A leucine on a loop of the target lay in the middle of the binding site, with an arginine on a strand to one side and another on a helix to the other. The target was a Sigma 54 modulation/S30EA ribosomal protein C-terminal domain-containing protein, possibly represented by just one domain, and the binder was a helical minibinder of 63 residues.

Target sequence: MNRLQTRPRAEVLVETRGAVSAGAPEYARGKVAAVLERLDEPVLAVRVRLAQEANHAVARPSLAQVVVDLNGRPVRAHVAAATMREAVDLLQDRLAARLARLRHHRRGPEHRPEHRPEQRPAHRPERRVRPPEERQVVRHKSYGLARRAPLDAVGELEAMDYDFHLFTDADSGRESVVYRGTAGGYRLASAGPLPAAAVPGLVASRLGVPVLTPGQARGRLDLSGLPFVFFTDAATGRGNVLYHRYDGHYGLITPAG

Starting binder: MRRFRRLIRRLIRYIRRGQFQQARRALYDYAEDNGLPDREFEALQRFIQRAQQRFEDDDDDKR

A model of the two together, with the target as the first chain:
């Protein structure tokens, strides 16, 4: 009996950090591979990262992330859970959901289901609690922002499983951010003018973009209870994002050029 | 004006219940939907923070 040949796929690379159980890498490999077998497009690379937090005060210390190069387009999912087995199971489900959303976006408008964001990210890693005086900017990303229409930026937010996405608005040329609203839907904030016409599925924020120094941005973020703040830097006039990292410190994103 | 009074009542209700993150979210959602001058937005943020600090100080005193 000749063996049925399944579609070839890129090898699933698994990296671990912390006291990850010995069986978890192979479990993750199998779960991710099962999702990818159903795809019609070439999978060029697959990287899984499993991380186990040692801190017993963290309710969801088992972290799982995957990035898939789907025919030259990156797709990412990340989750946290109480156990590594649960994290991997959730990762599989979230990856499948993200890939399914990409297939629907590639259909013509008359075949596309109603575009709706997820209500909120499920199973995100918990942010480590730190006193405000111990928090530092430990990551500073500076890069040329992608020039996008706002709905294309939403597509990237979804594909990469981001909580927010900083980009250059194609019409205004100004720094802008898309993110999920707390009541559902997507929001847009911009250092430039907001769109004059309503964009289905995207509601412009009427909260003004504050002009802040880095110190004021930290204060605003700490008081907000939100994962990030988008602001115009008082010294440069450019739109920046300061955000809470999962390790309890801050990250800063600034546009280059 | 009536929307803003309802916001204030909602914030006070959350604060009385010790639900400070819900208060912050309600303030933020209101500002996104309706707009709010930056000075007033910051004042309400500080109000919620001070209320939380008083709540935590009172809890510590009872221990």
């Amino acid at each position: 009996m000749n063996r049925l040949q399944t579609r070839p796929r890129a090898e699933v690379l698994v990296e671990t950090r912390g006291a990850v159980s010995a069986g978890a890498p192979e479990y993750a490999r199998g779960k991710v591979a099962a999702v990818l077998e159903r795809l019609d497009e070439p999978v060029l690379a697959v990287r899984v990262r499993l991380a186990q937090e040692a801190n017993h005060a963290v309710a969801r210390p088992s972290l799982a992330q995957v990035v898939v190069d789907l025919n030259g387009r990156p797709v990412r999912a990340h989750v946290a859970a109480a156990t590594m087995r649960e994290a991997v199971d959730l990762l599989q489900d979230r990856l499948a959901a993200r890939l399914a959303r990409l297939r629907h976006h590639r259909r013509g408008p008359e075949h596309r289901p109603e575009h709706r964001p997820e209500q909120r990210p499920a199973h995100r890693p918990e942010r480590r609690v730190r006193p405000p005086e111990e928090r530092q900017v430990v990551r500073h990303k500076s890069y040329g922002l992608a020039r996008r229409a706002p709905l294309d930026a939403v597509g990237e937010l979804e594909a990469m499983d981001y909580d927010f996405h900083l980009f250059t608005d194609a019409d205004s040329g100004r720094e802008s951010v898309v993110y999920r609203g707390t009541a559902g839907g997507y929001r847009l904030a911009s250092a430039g003018p907001l769109p004059a016409a309503a964009v289905p599925g995207l509601v412009a924020s009427r909260l003004g973009v504050p002009v802040l120094t880095p110190g004021q941005a930290r204060g605003r973020l700490d008081l907000s209870g939100l994962p990030f703040v988008f602001f115009t830097d008082a010294a440069t006039g450019r739109g920046n994002v300061l955000y809470h990292r999962y390790d309890g410190h801050y990250g800063l994103i600034t546009p280059a050029g | 004006m009536r929307r803003f009074r309802r916001l204030i009542r909602r914030l006070i209700r959350y604060i009385r219940r010790g639900q400070f993150q819900q208060a912050r979210r309600a303030l933020y959602d209101y500002a996104e939907d309706n707009g709010l001058p930056d000075r007033e937005f910051e004042a309400l943020q500080r109000f919620i923070q001070r209320a939380q600090q008083r709540f935590e100080d009172d809890d510590d005193d009872k221990r």

All structures and binding effects described here came from computational prediction, so they are plausible estimates and not measurements.

The binder met the target with its second and third helices. From helix 2, R24, Y28 and A31 reached the target's L223, L226 and central L207, while D29, E32 and D33 made polar contacts around T182, Y179 and R187. From helix 3, F41 lay against target L207 and R220, D38 and E42 formed salt bridges with R220, and Q45 and Q49 touched L223. Each trial mutated the current lead, initially the starting binder, and was compared with it.

## Trial 1: Q49M

Q49M underperformed in silico. In helix 3 of the binder, Q49 had rested against target L223. Methionine is ordinarily a good partner for leucine, but the variant could not be placed on the target with confidence. The old contact did not explain the setback, and the mutation was dropped.

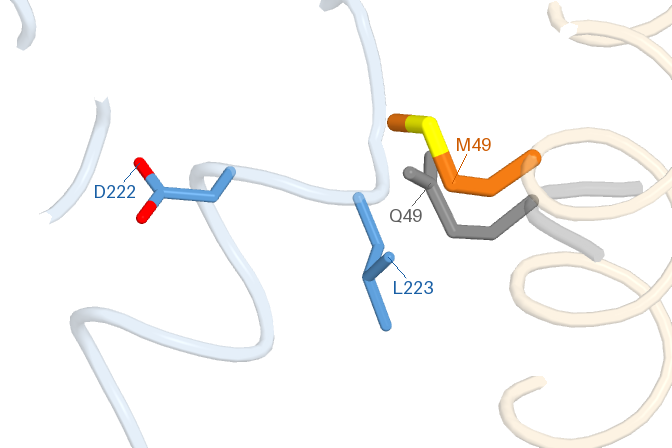
Q49M beside target D222 and L223, with the old side chain in gray, the new one in orange and target residues in blue. These views use one predicted model apiece and draw its polar contacts as dashes; some don't hold up in repeat predictions, and the text doesn't count them.

## Trial 2: R24L/A31M

Predicted binding was weaker with R24L/A31M. Binder R24 had hydrogen-bonded to the backbone of target L223 and touched S224, while A31 sat against L207, their main chains joined by a hydrogen bond. Leucine cannot make arginine's side-chain bond, and methionine may have been too large for so close an approach. No reliable complex emerged to distinguish these possibilities, and neither mutation was kept.

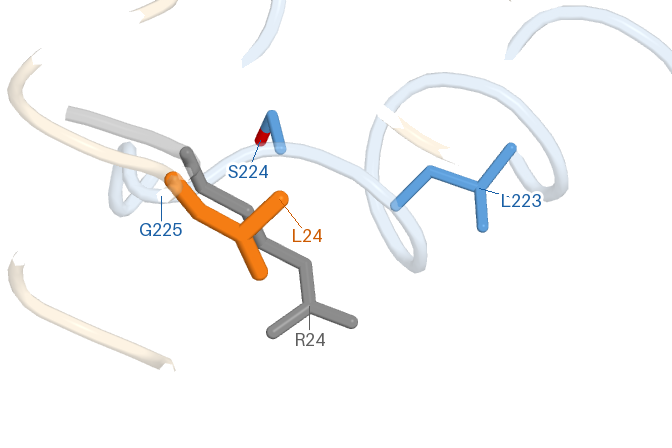
R24L with target L223, S224 and G225.

## Trial 3: D29E/G35D/F41W

D29E/G35D/F41W came out behind in the prediction. Binder D29 had hydrogen-bonded to target T182, the loop residue G35 had grazed R206, and F41 had leaned on L207 and R220. The mutations lengthened an acid, restricted a flexible loop position and enlarged an interface ring. Any of these could have disturbed the fit, but the variant's placement was uncertain, and all three were discarded.

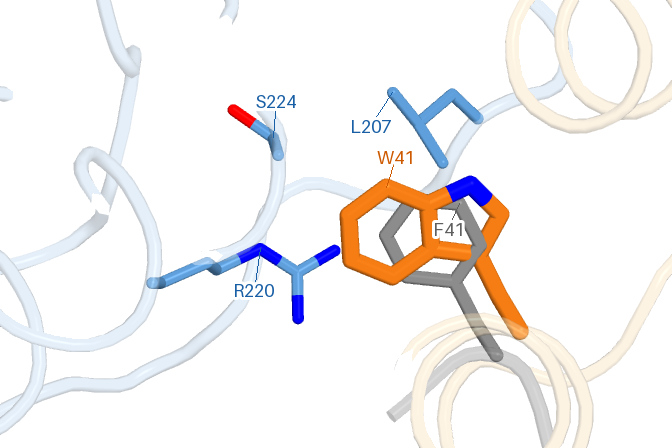
F41W with target L207, R220 and S224.

## Trial 4: R24K/A31P

R24K/A31P was predicted to be damaging. Lysine retained the charge of binder R24 but not the guanidinium group that could reach the backbone of target L223. Proline lacks a backbone NH and tends to distort helices, a plausible problem where A31 had paired with the main chain of target L207. With no dependable binding geometry and two simultaneous changes, the cause stayed open and the lead was unchanged.

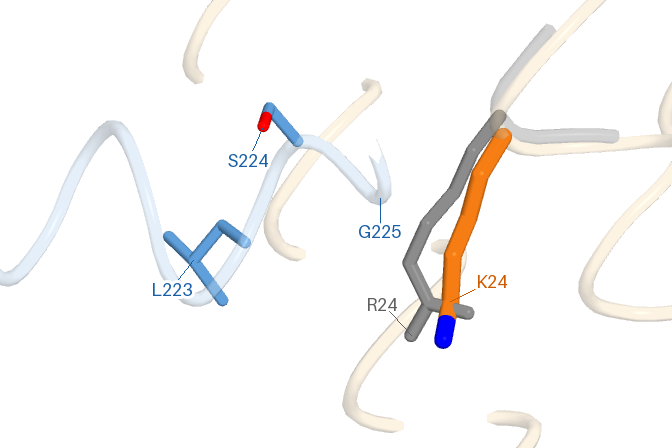
R24K, laid onto the earlier design's pose, with target L223, S224 and G225.

## Trial 5: E32Q

The single mutation E32Q gave weaker predicted binding. Binder E32 had formed a salt bridge with target R187, side-chain hydrogen bonds with Y179 and S205, and a main-chain bond with R206. Glutamine has nearly the same shape but no charge, and the variant found no convincing position on the target. This suggested that the carboxylate itself mattered, and glutamate was retained.

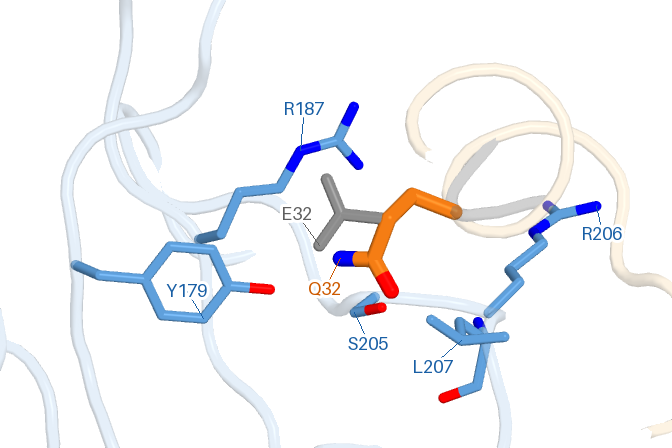
E32Q, laid onto the earlier design's pose, with target Y179, R187, S205, R206 and L207.

## Trial 6: E32Y/E42W

E32Y/E42W underperformed the current lead in silico. The binder's two glutamates had paired with target arginines, E32 with R187 and E42 with R220. Aromatic rings can stack against arginine, but here they brought bulk and removed complementary charge, and no trustworthy complex resulted. The outcome agreed with a need for glutamate at position 32 without isolating the role of E42. Both mutations were set aside.

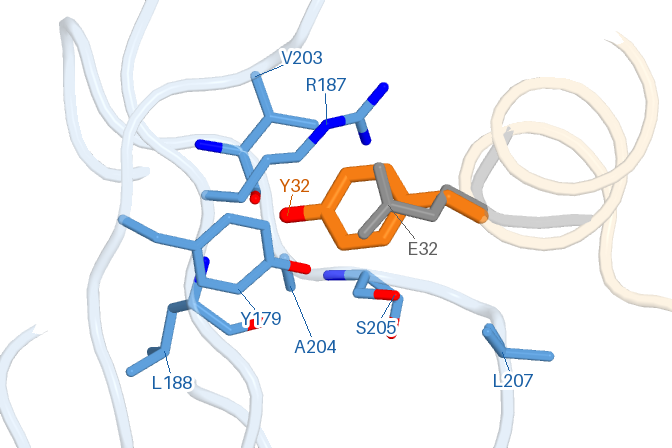
E32Y, laid onto the earlier design's pose, with target Y179, R187, L188, V203, A204, S205 and L207.

## Trial 7: Q21L

Q21L came out behind in the prediction and was not kept. Binder Q21, in helix 2, had only brushed target G225, which offers no side chain for leucine to lie against. The variant's docking was nevertheless unresolved, a consequence that so marginal a contact did not explain.

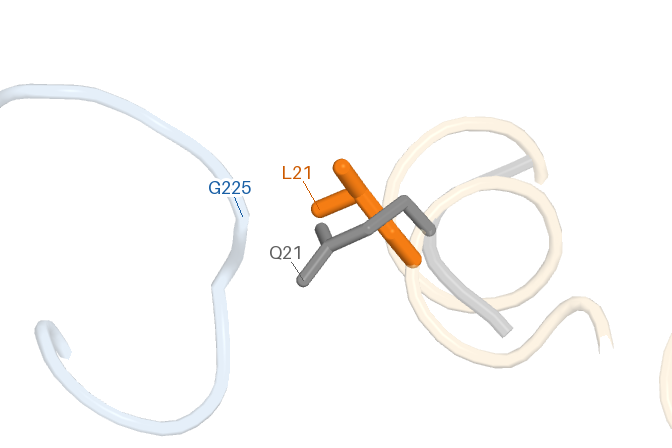
Q21L near target G225.

## Trial 8: D29E/E32H

Predicted binding weakened with D29E/E32H. The longer acid at binder position 29 may have shifted the hydrogen bond to target T182, while histidine could not supply the negative charge that E32 had presented to R187. The variant had no well-defined binding mode and was discarded. Given the result for E32Q, the histidine alone could have sufficed, so the effect of D29E remained unknown.

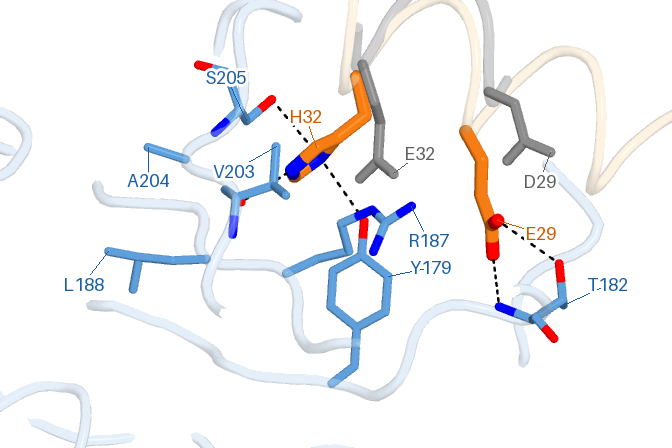
E32H and D29E with target Y179, T182, R187, L188, V203, A204 and S205.

## Trial 9: R25N/A31V/R46I

R25N/A31V/R46I was predicted to be damaging. Binder R25 had lain against target T182, A31 against L207, and R46 just within reach of L223. Valine is branched and less suited to a helix than alanine, so it may have hindered the main-chain pairing with L207. Methionine, proline and valine at position 31 had now each appeared in an uncertainly docked variant, though never alone. The starting binder remained the lead.

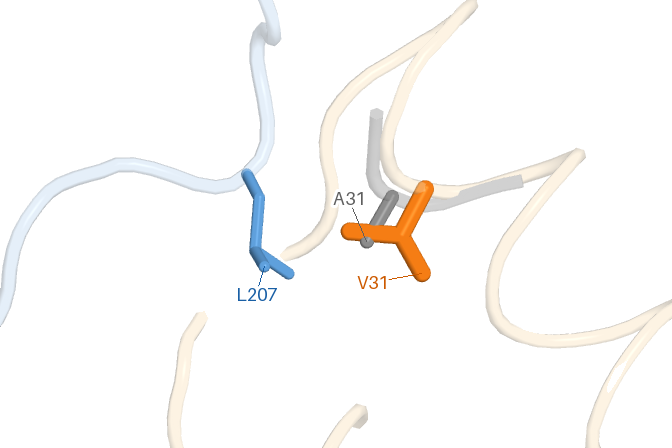
A31V beside target L207.

## Trial 10: D38N

D38N outperformed the current lead in silico by a large margin. Binder D38, in helix 3, had formed a salt bridge with target R220. Asparagine kept a hydrogen bond to R220, added one to the backbone of G208 and settled against P210.

Unlike a carboxylate, an amide can both donate and accept hydrogen bonds. This probably let N38 link the target's loop and helix, while E42 still supplied a countercharge for R220. Swapping an acid for its amide thus had opposite predicted effects at positions 32 and 38. The D38N variant became the current lead.

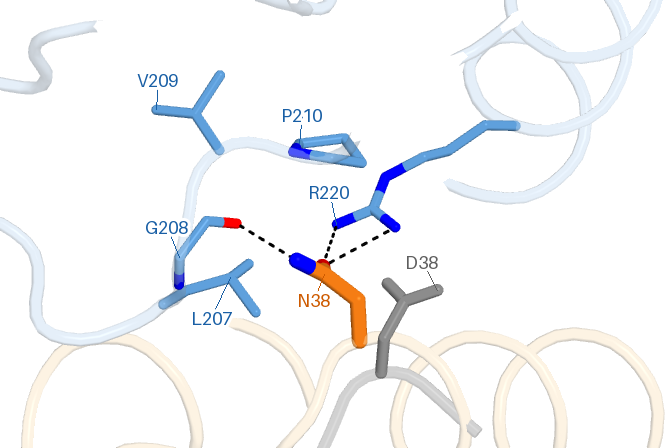
D38N with target L207, G208, V209, P210 and R220.

## Trial 11: R25E/D33A/E42A

R25E/D33A/E42A came out far behind in the prediction. In the current lead, binder R25 sat near the like-charged target R120, so glutamate might have relieved a repulsion. The alanines, however, removed the salt bridges from D33 to target R187 and from E42 to R220. The variant could no longer be positioned reliably and was dropped. Loss of those charge pairs was a plausible cause, although the three effects could not be separated.

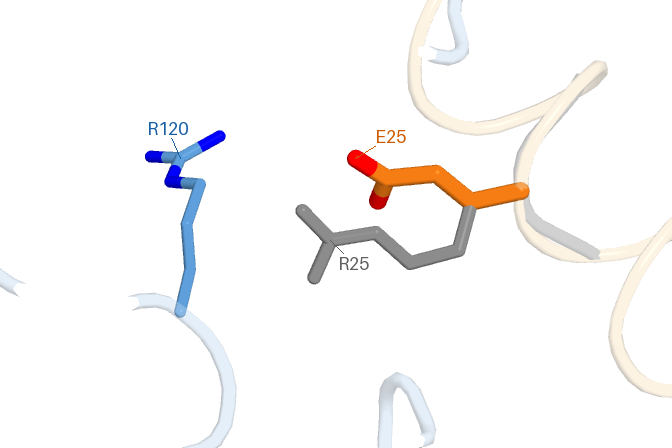
R25E, laid onto the earlier design's pose, with target R120.

## Trial 12: E40V

E40V was predicted to be tolerated, with essentially no change. Neither glutamate nor valine at this helix 3 position made a lasting contact with the target, which probably explained the indifference to charge and shape. The mutation was not carried forward.

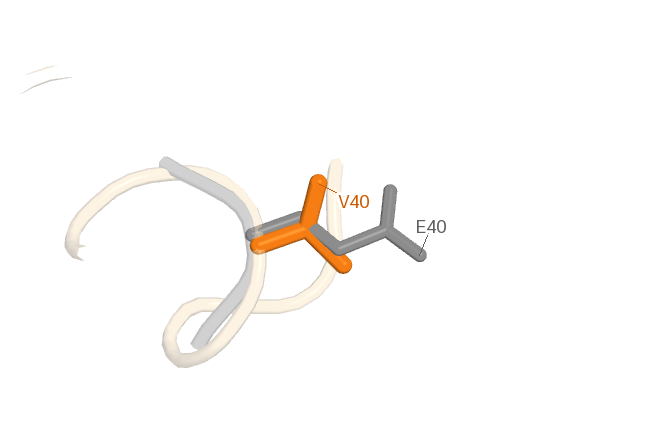
E40V, with no target residue close enough to be drawn.

## Trial 13: Y28I

Y28I came out level with the current lead in the prediction. Binder Y28 had hydrogen-bonded to target Y179 and touched L207 and L226, whereas isoleucine kept only the L226 contact. Elsewhere, the hydrogen bonds from binder R24 to the target L223 backbone and from E32 to S205 disappeared. In exchange, binder Q45 gained a bond to the L223 backbone, and R25 no longer sat close to target R120. These shifts may have offset each other, and the mutation was not adopted in this trial.

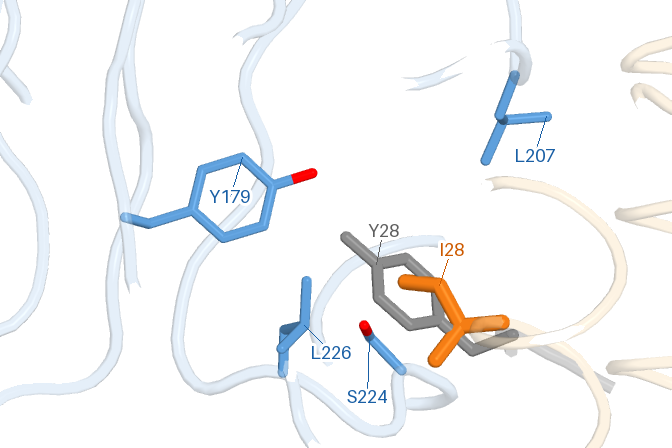
Y28I with target Y179, L207, S224 and L226.

## Trial 14: F41Y

Predicted binding was about the same with F41Y. The binder's tyrosine lay against target L207 and R220 as phenylalanine had, with no new hydrogen bond from its hydroxyl. Binder R24 lost touch with target S224 and Q45 with L223, and Y28 lost its bond to Y179. The shared aromatic ring appeared to be what this position needed, and the lead stayed as it was.

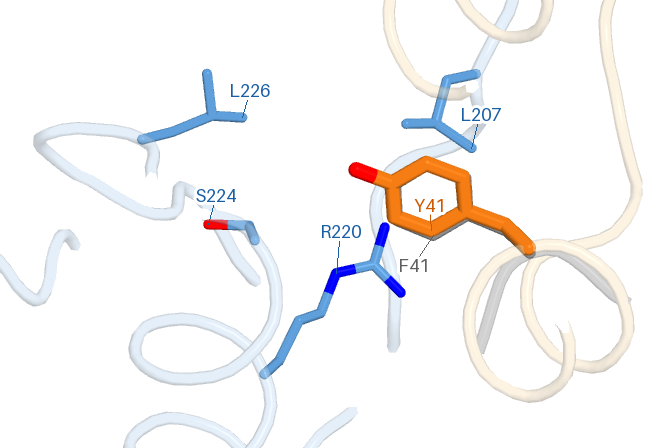
F41Y with target L207, R220, S224 and L226.

## Trial 15: M1G/F41Y/D57R

M1G/F41Y/D57R was predicted to be advantageous. Y41 again contacted target L207 and R220, while binder Y28 gained a contact with T182 and R24 lost the one with S224. Position 1, at the binder's N-terminus, and position 57, late in helix 3, had no persistent target contact before or after.

Because F41Y alone had been neutral, the gain presumably involved the other mutations or the combination, but the contacts did not explain it. All three were carried into the current lead.

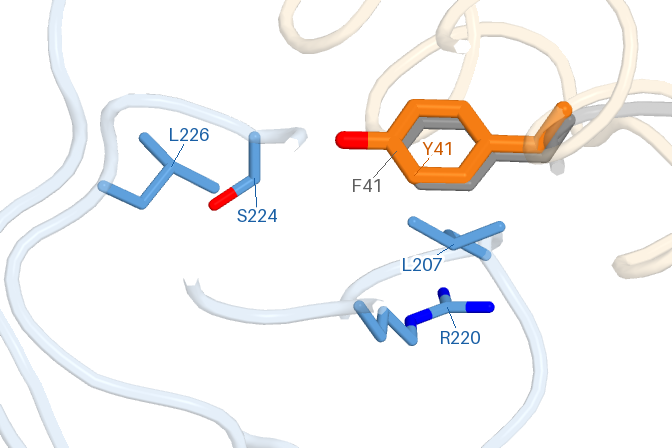
F41Y with target L207, R220, S224 and L226.

## Trial 16: Y28I/D60G

Y28I/D60G came out ahead in the prediction. Binder Y28 had touched target T182, L207 and L226; I28 touched only L226, and E32 again lost its hydrogen bond to S205. Position 60, near the binder's C-terminus, made no regular contact as either residue.

The contacts offered no reason for the gain. Y28I had been neutral in an earlier background, so D60G, the new background or their interplay may have been responsible. Both mutations joined the current lead.

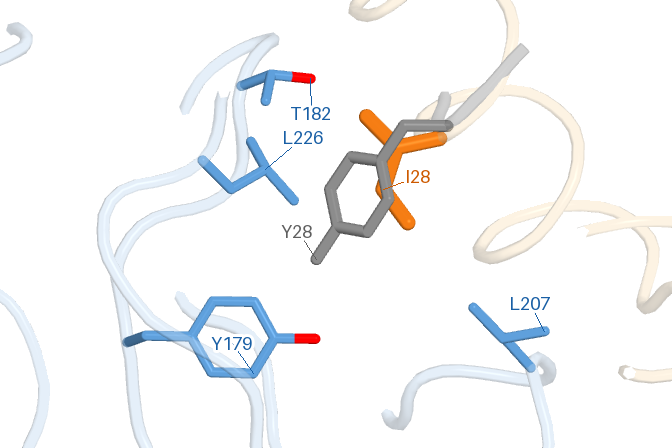
Y28I with target Y179, T182, L207 and L226.

## Trial 17: E32D/N38T/Y41A

Predicted binding was much weaker with E32D/N38T/Y41A. Aspartate kept the charge of binder E32 but shortened its reach toward target Y179 and R187. Threonine lacked the amide with which N38 had linked G208 and R220, and alanine removed the ring lying against L207 and R220. No credible complex remained. With three central positions changed together, none could be singled out, and the variant was discarded.

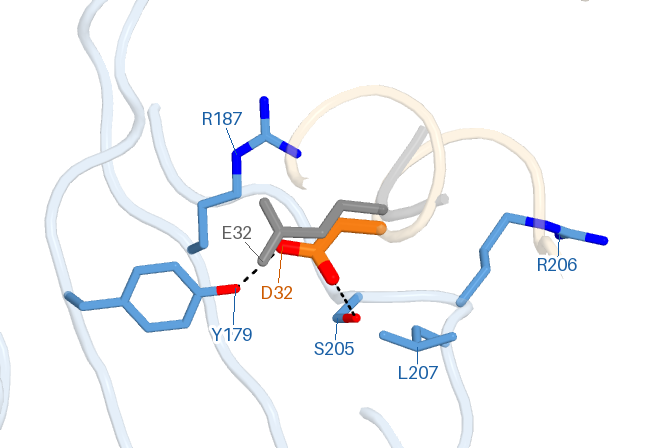
E32D with target Y179, R187, S205, R206 and L207.

## The final design

The best design was the lead from trial 16, carrying M1G/Y28I/D38N/F41Y/D57R/D60G. It far outperformed the starting binder in silico, and its interface was predicted with confidence. D38N was the only mutation that gave a predicted gain on its own.

Final binder: GRRFRRLIRRLIRYIRRGQFQQARRALIDYAEDNGLPNREYEALQRFIQRAQQRFERDDGDKR

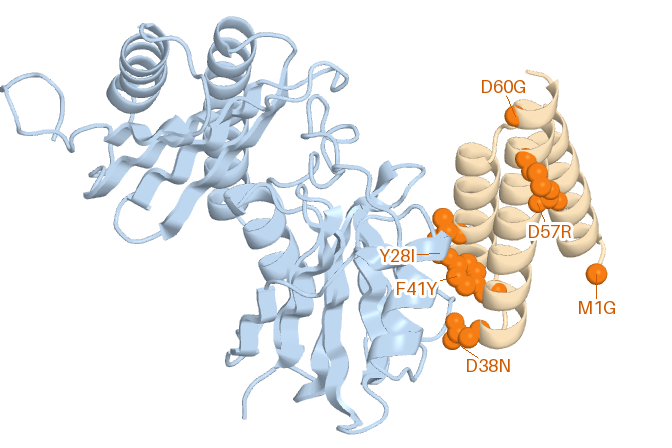
The whole final complex, with the target in pale blue, the binder in pale orange and side chains that differ from the start as orange spheres.

## What the target wanted from a binder

The predictions most clearly favored two polar side chains on the binder: glutamate at position 32, facing target Y179 and R187, and asparagine at position 38, linking the G208 backbone to R220 beside P210. Between them, target L207 was met by a small alanine at 31, allowing main-chain pairing, and by phenylalanine or tyrosine at 41. Position 28 accepted either tyrosine or isoleucine against target L226.

Around this core, the favored design kept binder D33 and E42 opposite target R187 and R220, D29 bonded to T182, and R24, Q45 and Q49 around L223. Support for most of these, and for A31, came only from their contacts and from combined mutations.

The predictions argued against removing the charge at 32 and against the hydrophobic replacements Q21L and Q49M, although those two were tested only in the starting binder. Less directly, they disfavored shortening E32, placing a larger residue or proline at 31, putting alanine or tryptophan at 41, and removing the flanking salt bridges together. Overall, they favored a compact hydrophobic contact at target L207, bordered by acids for the arginines and an amide for the loop backbone.